Designing a nanobody against a VOC domain-containing protein

The target is a VOC domain-containing protein, or possibly one domain of it: MKRRIALTTLLVADYDAAIAWYTGALGFQVLEDRALGEGKRWVVIGPGSTQDAGLLLAQPADAAQQARIGDQTGGRVDHFLYTDDFWRDHAAMQAFGVEFLETPREEPYGTVAVFRDLYGTKWDLLEPKQ

The starting binder is a 122-residue nanobody: QVQLQESGGGLVQPGGSLRLSCAASGFTFSDYAMSWVRQAPGEGREWVSYINAGGDFTYYARSVKGRFTIARDNVKNTLYLLMDSLKSDDTAVYYCARLGRPKVGGRAEFHWGQGTQVTVSS

Co-folded model of the target and the binder:
Amino acid sequence: MKRRIALTTLLVADYDAAIAWYTGALGFQVLEDRALGEGKRWVVIGPGSTQDAGLLLAQPADAAQQARIGDQTGGRVDHFLYTDDFWRDHAAMQAFGVEFLETPREEPYGTVAVFRDLYGTKWDLLEPKQ
Amino acid sequence: QVQLQESGGGLVQPGGSLRLSCAASGFTFSDYAMSWVRQAPGEGREWVSYINAGGDFTYYARSVKGRFTIARDNVKNTLYLLMDSLKSDDTAVYYCARLGRPKVGGRAEFHWGQGTQVTVSS
């Protein structure tokens, strides 16, 4: 029996703005996009290369959820994007205009830099040591 | 054929204002979300602002929020960027971009204009 965490929820202000940014800036693909009625959609994005966890895009249902856009973890690094080539992806993301918060670091566990997404959420871009 | 033509750039003093325009043709303008993107010398592109097709949702990068206003006129097929309180850090080529709607398995496609230069200098 195999089990995995398949999806995590990312609160977004607008589906199409988020799709455009994450597929442009991070090279993600739209993995699913289905209408659910009444303006709701089932939208899943991800790198598309590994069948790892995807991000389910969700628009807020109320003001409390709207206040959490960009702040789902209270300012901690929210997501970790692993890569097989840090400098390739770092360069492509910078060329798109992604804001990196530090110069890349060489750590015992890999090459890493923190970046901000569309909503100001912090991510690690990380090439782990093998 | 998609055509986007920016105008309204120029030289301005710090604290000044400019209005950029982007004339769109070759597609149904009111069906597409639009964006302003800027590129400073030696820098990558920065996604400055976004407006959805209907014009009722907008987004701004942290660097410009409160100073810039994006707007669209779906009758005149024109996108605008109203820039107030300009700073030297705003010096860049500003591009109008049409945002594609990717299919499942696809990525966003962007159509870009030629750009208009904005220079903020004392």

The site centres on a target helix carrying Ala17, Ile19, Ala20, Trp21, Thr23 and Gly24. Around it lie a strand from Gln29 to Asp33, a second helix carrying Phe96, and loops carrying Ala13, Asp14 and Leu118. The binder's CDR2 meets those loops and Ala17, its CDR3 spans helix and strand, and its framework contributes Trp47 and Arg62. Numbering is sequential along each chain and follows no antibody scheme. All structures and outcomes here are computed, not measured, and real binding may differ.

1. The p.Pro102Phe and p.Arg107His variant's predicted affinity for the target decreases. In the starting CDR3, Pro102 rests against target Ile19 and Val30, while Arg107 hydrogen bonds to the backbone of target Gly27. The variant cannot be placed reliably, so its contacts are unknown. Losing proline's rigidity or arginine's reach could be responsible, and the starting design stays.

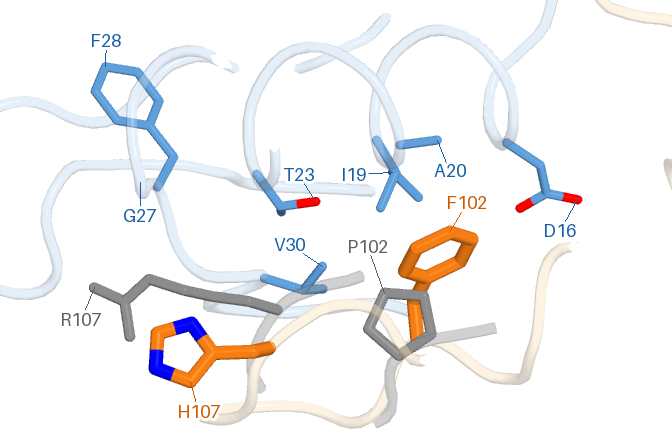
Close-up of p.Pro102Phe and p.Arg107His, with old side chains in gray, new ones in orange and target residues, including Ile19, Gly27 and Val30, in blue. These views use one predicted model apiece and draw its polar contacts as dashes; the text counts only contacts that most of the models share.

2. What p.Lys103Arg with p.Gly106Glu does to predicted binding is improve it. Binder position 103 only grazes target Val30 with either side chain. Glu106 loses the backbone hydrogen bond that glycine makes with Val30, and binder Trp47 comes off target Trp21. These contacts don't explain the gain, but both CDR3 changes carry forward.

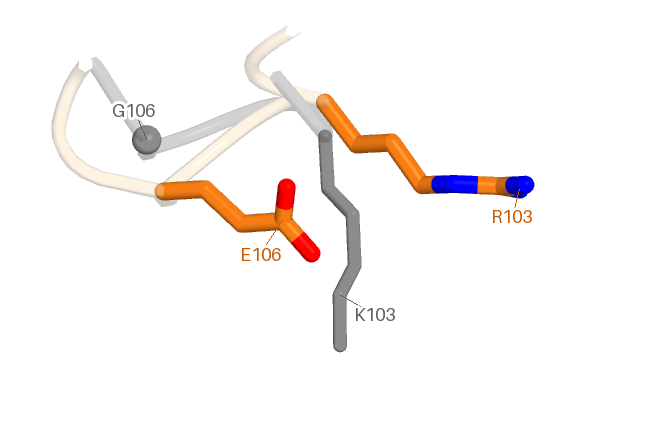
Close-up of p.Gly106Glu and p.Lys103Arg, with no target residue near enough to draw.

3. Here's what p.Asn52Ser and p.Phe57Tyr do to this binder: they leave predicted affinity about unchanged. In CDR2, Asn52's hydrogen bond to target Asp14 becomes simple packing with serine, and Tyr57 keeps phenylalanine's contact with target Ala13 but not Asp14. Binder Leu99 gains a contact with target Ala17, which may compensate. Neither change is kept.

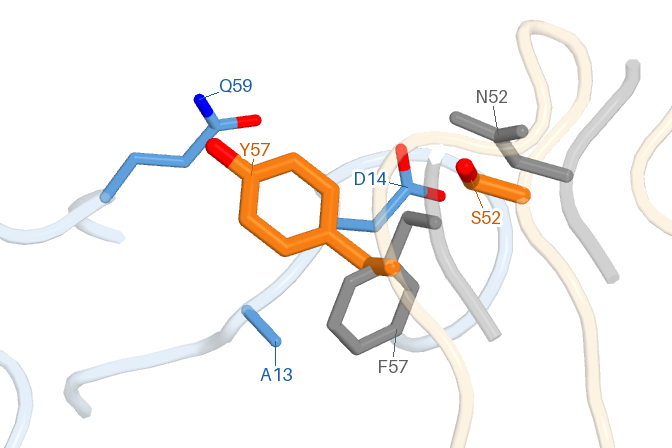
The changes p.Phe57Tyr and p.Asn52Ser beside target Ala13, Asp14 and Gln59.

4. With p.Gly105Phe and p.Phe110Gly, the binder is predicted to bind far less tightly. Before the changes, binder Gly105 skims target Val30, and Phe110 covers target Ala20, Gly24 and Phe96. No dependable pose emerges afterwards. Removing the ring probably uncovers that nonpolar patch, and adding one at 105 may crowd the strand.

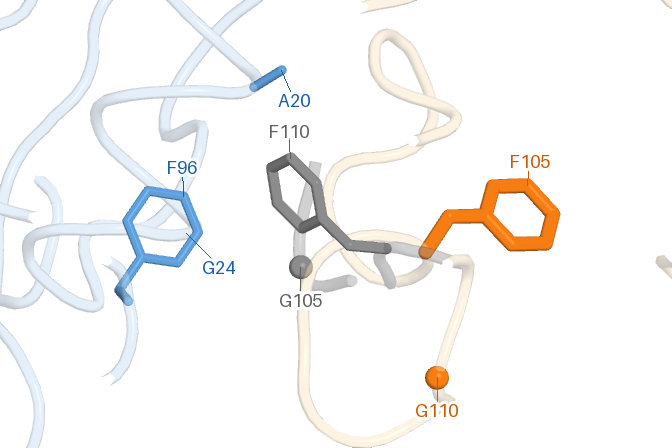
The p.Gly105Phe and p.Phe110Gly variant overlaid on the earlier pose, with target Ala20, Gly24 and Phe96.

5. Combining p.Phe57Leu and p.Gly100Lys makes predicted binding weaker. Binder Leu57 still meets target Asp14 but loses Ala13, perhaps because a flat ring covers this loop better. In CDR3, Lys100 finds no stable partner where glycine brushes target Ala20, and Leu99 and Phe110 both leave that alanine. New contacts from framework Arg45 around target Ala95 apparently don't make up for this.

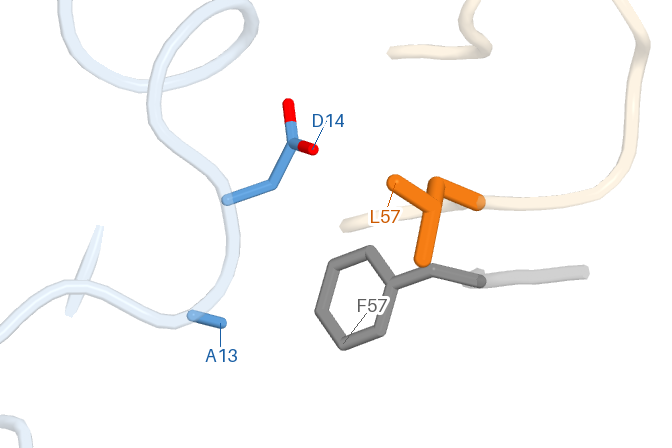
The change p.Phe57Leu beside target Ala13 and Asp14.

6. The p.Asn52His and p.Phe57Ala variant's computed affinity drops. Binder His52 only skims target Asp14 and Asp16, giving up asparagine's hydrogen bond to Asp14. Ala57 no longer holds target Ala13 or Asp14, as you'd expect when a ring shrinks to a methyl group. Both changes thin the contact with the same loop, a plausible cause.

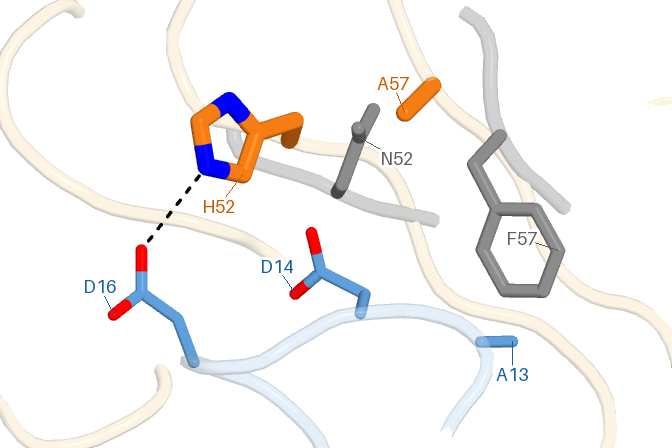
The changes p.Asn52His and p.Phe57Ala near target Ala13, Asp14 and Asp16.

7. What p.Phe57Ile, p.Arg103His and p.Phe110Trp do to modelled binding is reduce it sharply. They replace the binder rings lying on target Ala13 and Asp14 and on the Phe96 patch, along with an arginine that hardly meets the target. The new placement is uncertain. Tryptophan may be too large for the patch, though branched isoleucine at 57 could also be at fault.

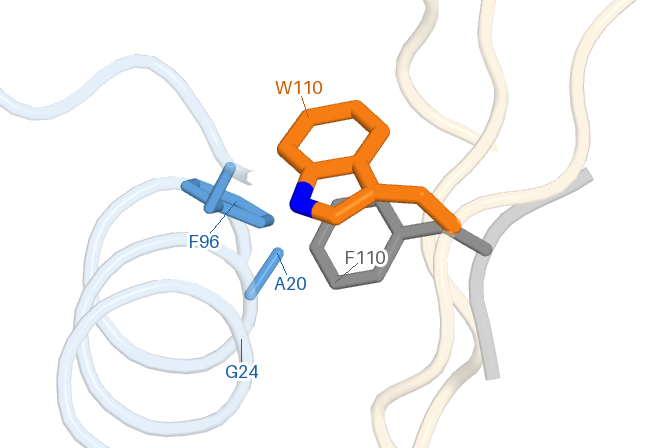
The change p.Phe110Trp overlaid on the earlier pose, with target Ala20, Gly24 and Phe96.

8. Here's what p.Tyr50Arg, p.Asn52Ser and p.Arg103Leu do: they greatly lower predicted affinity. In the best design so far, binder Tyr50 and Asn52 hydrogen bond to target Asp14, and Tyr50 also lies against target Ala17. The variant has no trustworthy pose. Since Ser52 is tolerated in variant 3 and position 103 is peripheral, a charged arginine over nonpolar Ala17 is the likeliest problem.

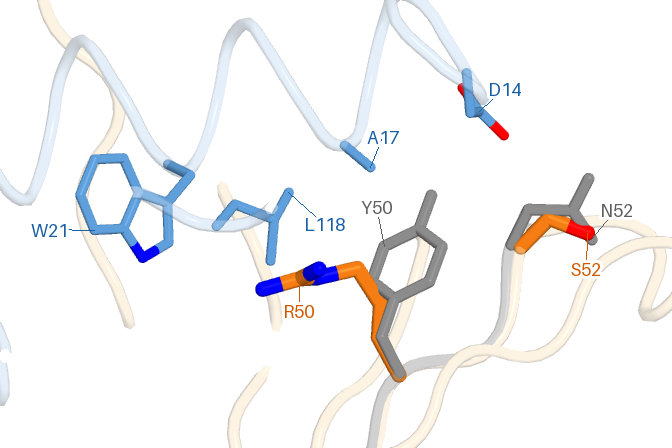
The changes p.Tyr50Arg and p.Asn52Ser overlaid on the earlier pose, with target Asp14, Ala17, Trp21 and Leu118.

9. With p.Tyr50Trp and p.Tyr59Val, the binder is expected to bind about as tightly as before. Binder Trp50 gives up the hydrogen bond to target Asp14 but covers Leu118 as well as Ala17. Binder Val59 still touches Leu118, without tyrosine's bond to its backbone. Extra nonpolar contact may balance the lost hydroxyls. Neither change carries forward.

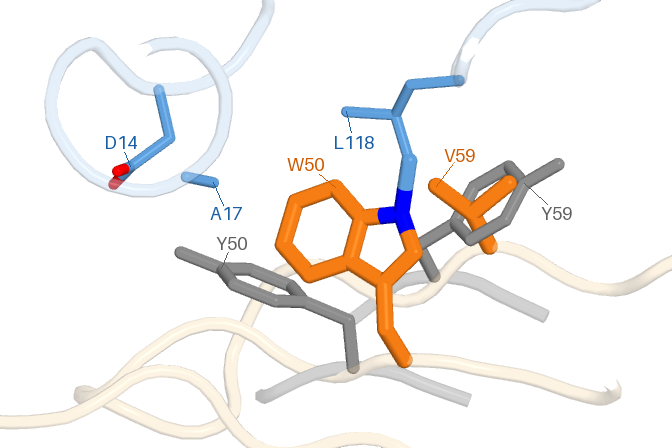
The changes p.Tyr50Trp and p.Tyr59Val beside target Asp14, Ala17 and Leu118.

10. Judged against the best design so far, the p.Phe57Tyr, p.Gly105Val and p.Phe110Thr variant's predicted hold is much looser. Its contacts can't be assigned with confidence. Tyr57 is tolerated in variant 3, so suspicion falls on CDR3, where valine restricts the backbone beside target Val30 and threonine offers little to cover target Gly24 and Phe96.

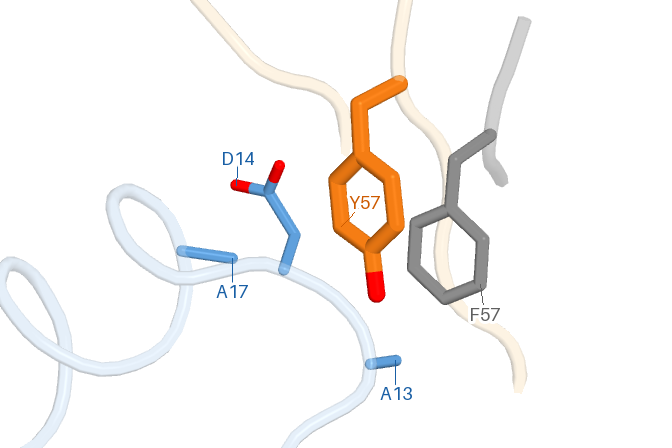
The change p.Phe57Tyr near target Ala13, Asp14 and Ala17.

11. Combining p.Phe57Tyr and p.Gly100Ser makes predicted binding stronger. Binder Tyr57 keeps target Ala13 and Asp14 and adds Ala17, while Ser100 makes no lasting contact where glycine grazes target Ala20. The binder shifts, and its framework engages: Arg45 forms a backbone hydrogen bond with target Ala95, Glu46 meets target Gly97, and Trp47 meets Ala20. Tyr57 brings no gain in variant 3, so the benefit may depend on Ser100 or on the pair. Both are kept.

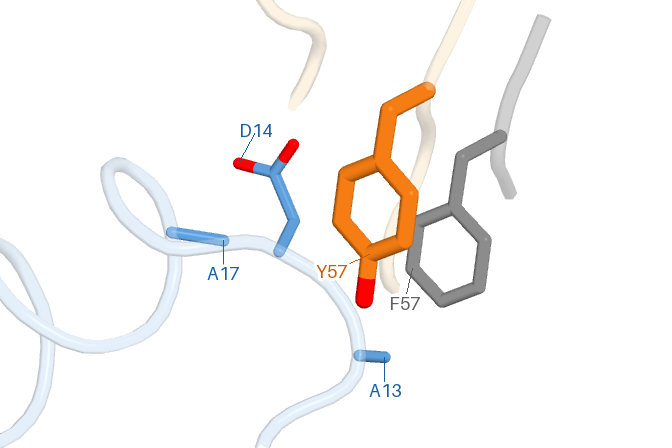
The change p.Phe57Tyr with target Ala13, Asp14 and Ala17.

12. The p.Leu99Trp, p.Glu106Met and p.Arg107Leu variant's predicted affinity decreases. Binder Trp99 spreads over target Asp16, Ile19 and Ala20, where leucine hardly touches. However, Met106 loses the backbone bond to target Val30 that Glu106 makes in the shifted pose, and Leu107 loses arginine's packing on target Thr23 and Gly27. Added nonpolar bulk seems not to pay for loosening CDR3 elsewhere.

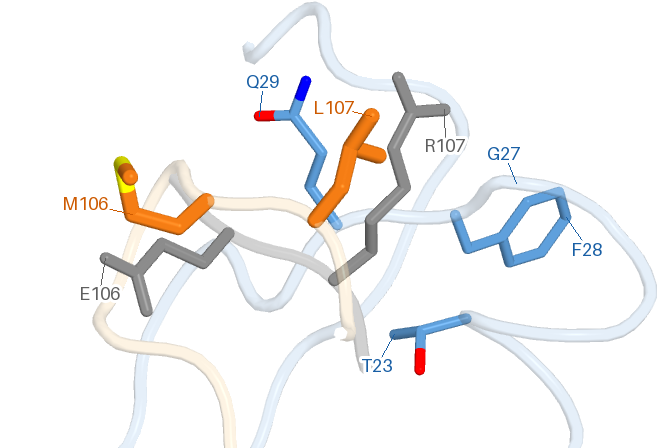
The changes p.Arg107Leu and p.Glu106Met beside target Thr23, Gly27, Phe28 and Gln29.

13. What p.Gly54Lys, p.Leu99Ala and p.Arg101Gln do to computed binding is improve it. None of the new side chains holds the target, and of the old residues only Leu99 brushes it, at Ala20. Elsewhere, binder Pro102 and Ala108 settle onto target Thr23 and Phe110 onto target Gly24, while Pro102 and Glu106 lose their holds on target Val30. The effect looks indirect, perhaps a reseating of CDR3 on the helix. All three changes carry forward.

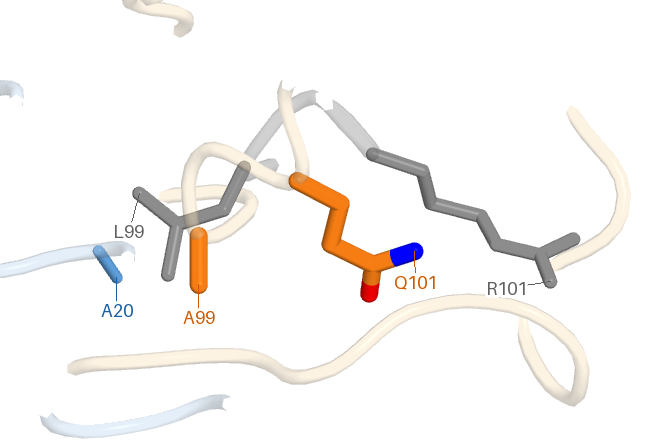
The changes p.Arg101Gln and p.Leu99Ala near target Ala20.

14. Here's what p.Tyr57Arg, p.Pro102Met and p.Gly105Met do: they lower predicted affinity steeply. Each replaces a working binder residue: Tyr57 on target Ala13, Asp14 and Ala17, Pro102 on target Ile19 and Thr23, and Gly105, now bonded backbone to backbone with target Val30. No reliable pose results. Any attraction between arginine and Asp14 appears insufficient to offset the disruption.

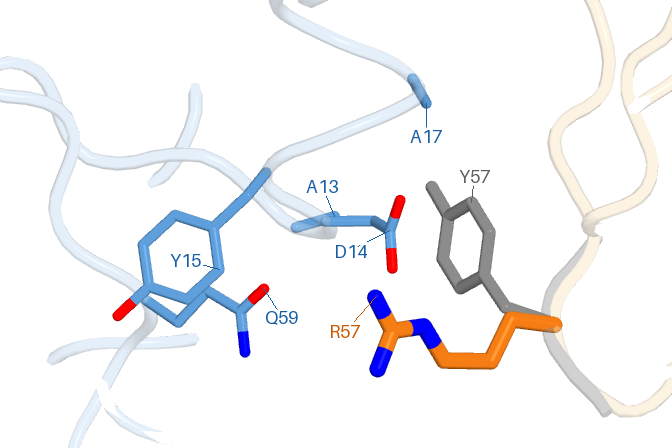
The change p.Tyr57Arg overlaid on the earlier pose, with target residues including Ala13, Asp14 and Ala17.

15. With p.Tyr50Ile, p.Pro102Met and p.Phe110Ser, the binder is predicted to bind much less tightly. The new arrangement is unresolved, but isoleucine cannot reproduce binder Tyr50's hydrogen bond to the backbone of target Ala17. Methionine lacks proline's constraint beside target Ile19, and serine is small and polar for the Phe96 patch. Any of these could contribute.

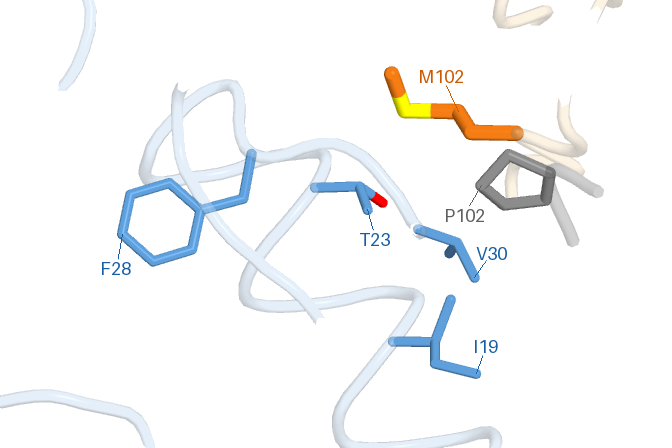
The change p.Pro102Met overlaid on the earlier pose, with target Ile19, Thr23, Phe28 and Val30.

16. Judged against the best design so far, the p.Tyr57Phe and p.Ser100Gly variant's modelled hold is far looser. This undoes variant 11, and the pose moves again. Binder Phe57 retains only target Ala13, Arg45 loses its bond to target Ala95, and Tyr50 loses its bond to target Ala17. That supports a role for Tyr57 and Ser100 in seating the binder, without separating their effects.

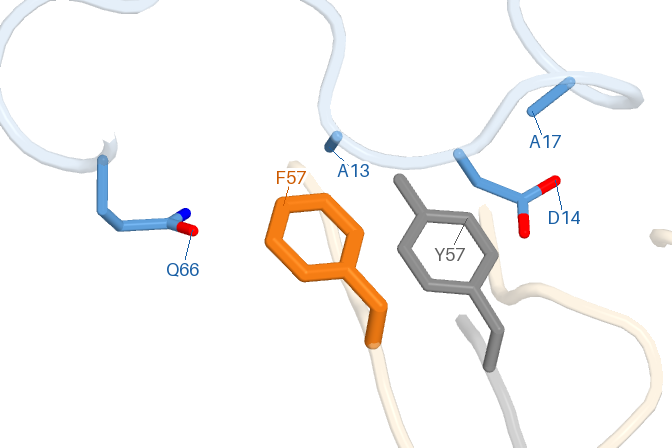
The change p.Tyr57Phe beside target Ala13, Asp14, Ala17 and Gln66.

17. Combining p.Gly105Asp and p.Ala108Asn makes predicted binding much weaker. Beforehand, binder Gly105 bonds to the backbone of target Val30 and Ala108 sits against target Thr23. Afterwards, no pose is convincing. Both spots may be too tight for larger residues, and aspartate would also bring negative charge toward the strand bearing target Glu32 and Asp33.

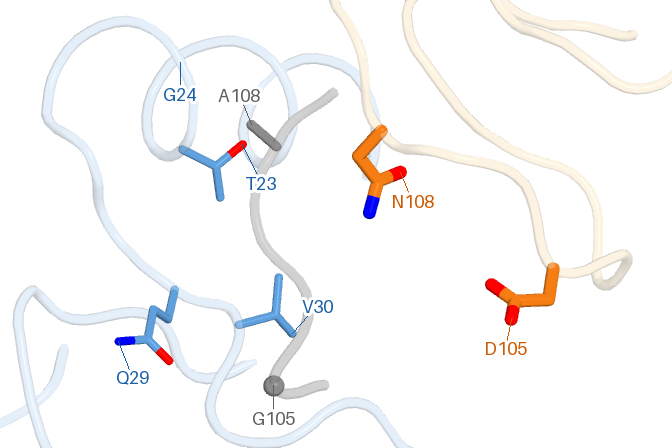
The changes p.Ala108Asn and p.Gly105Asp overlaid on the earlier pose, with target Thr23, Gly24, Gln29 and Val30.

18. The p.Ser100Leu and p.Val104Thr variant's predicted affinity falls sharply. Binder Ser100 lightly touches target Ala20 and Thr23, and Val104 lies against target Leu31 and Glu32. The variant's own contacts are uncertain. Leucine may crowd the helix, while threonine keeps valine's shape but puts a hydroxyl into a packing contact.

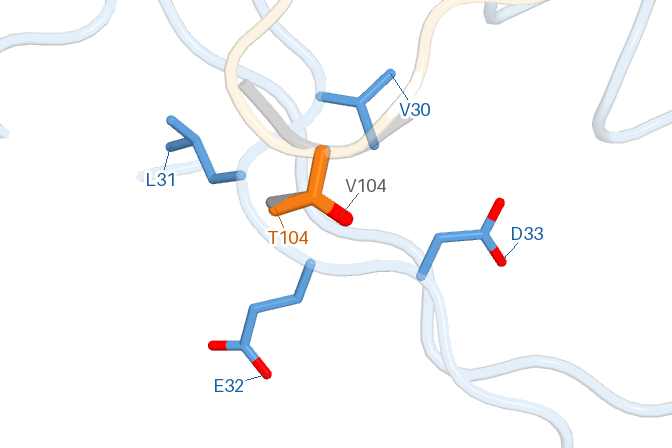
The change p.Val104Thr beside target Val30, Leu31, Glu32 and Asp33.

The best design overall is variant 13, which carries p.Gly54Lys, p.Phe57Tyr, p.Leu99Ala, p.Gly100Ser, p.Arg101Gln, p.Lys103Arg and p.Gly106Glu. It is predicted to bind far better than the start, with a confidently modelled interface.

Its sequence is: QVQLQESGGGLVQPGGSLRLSCAASGFTFSDYAMSWVRQAPGEGREWVSYINAKGDYTYYARSVKGRFTIARDNVKNTLYLLMDSLKSDDTAVYYCARASQPRVGERAEFHWGQGTQVTVSS

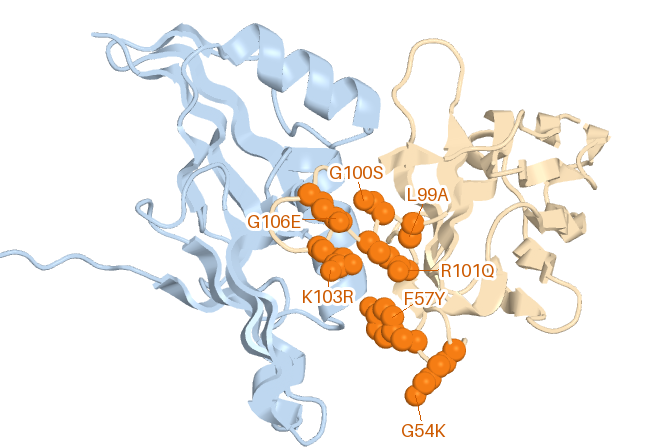
The final complex, with the target in pale blue, the binder in pale orange and side chains that differ from the start as orange spheres.

So what does this target want? Every variant combines changes, so claims about single positions are inferences. In CDR2, the predictions favor aromatic rings at 50 and 57, covering target Ala13, Asp14 and Ala17, with Tyr57 best accompanied by Ser100 in CDR3. Variants with aliphatic residues or arginine at 50 or 57 all fare worse. Binder Tyr59 holds target Leu118, though valine is tolerated alongside Trp50. The framework, never varied here, adds Trp47 on the helices, Arg45's backbone bond to target Ala95 and Arg62's salt bridge with target Glu99.

In CDR3, the predictions favor Pro102 and a small Ala108 against the target helix, nonpolar Val104 and flexible Gly105 along the strand, and Phe110 over target Gly24 and Phe96. They also favor small residues at binder positions 99 and 100. They argue against adding bulk merely to gain contact, and most consistently against replacing the binder's Gly105 or Phe110.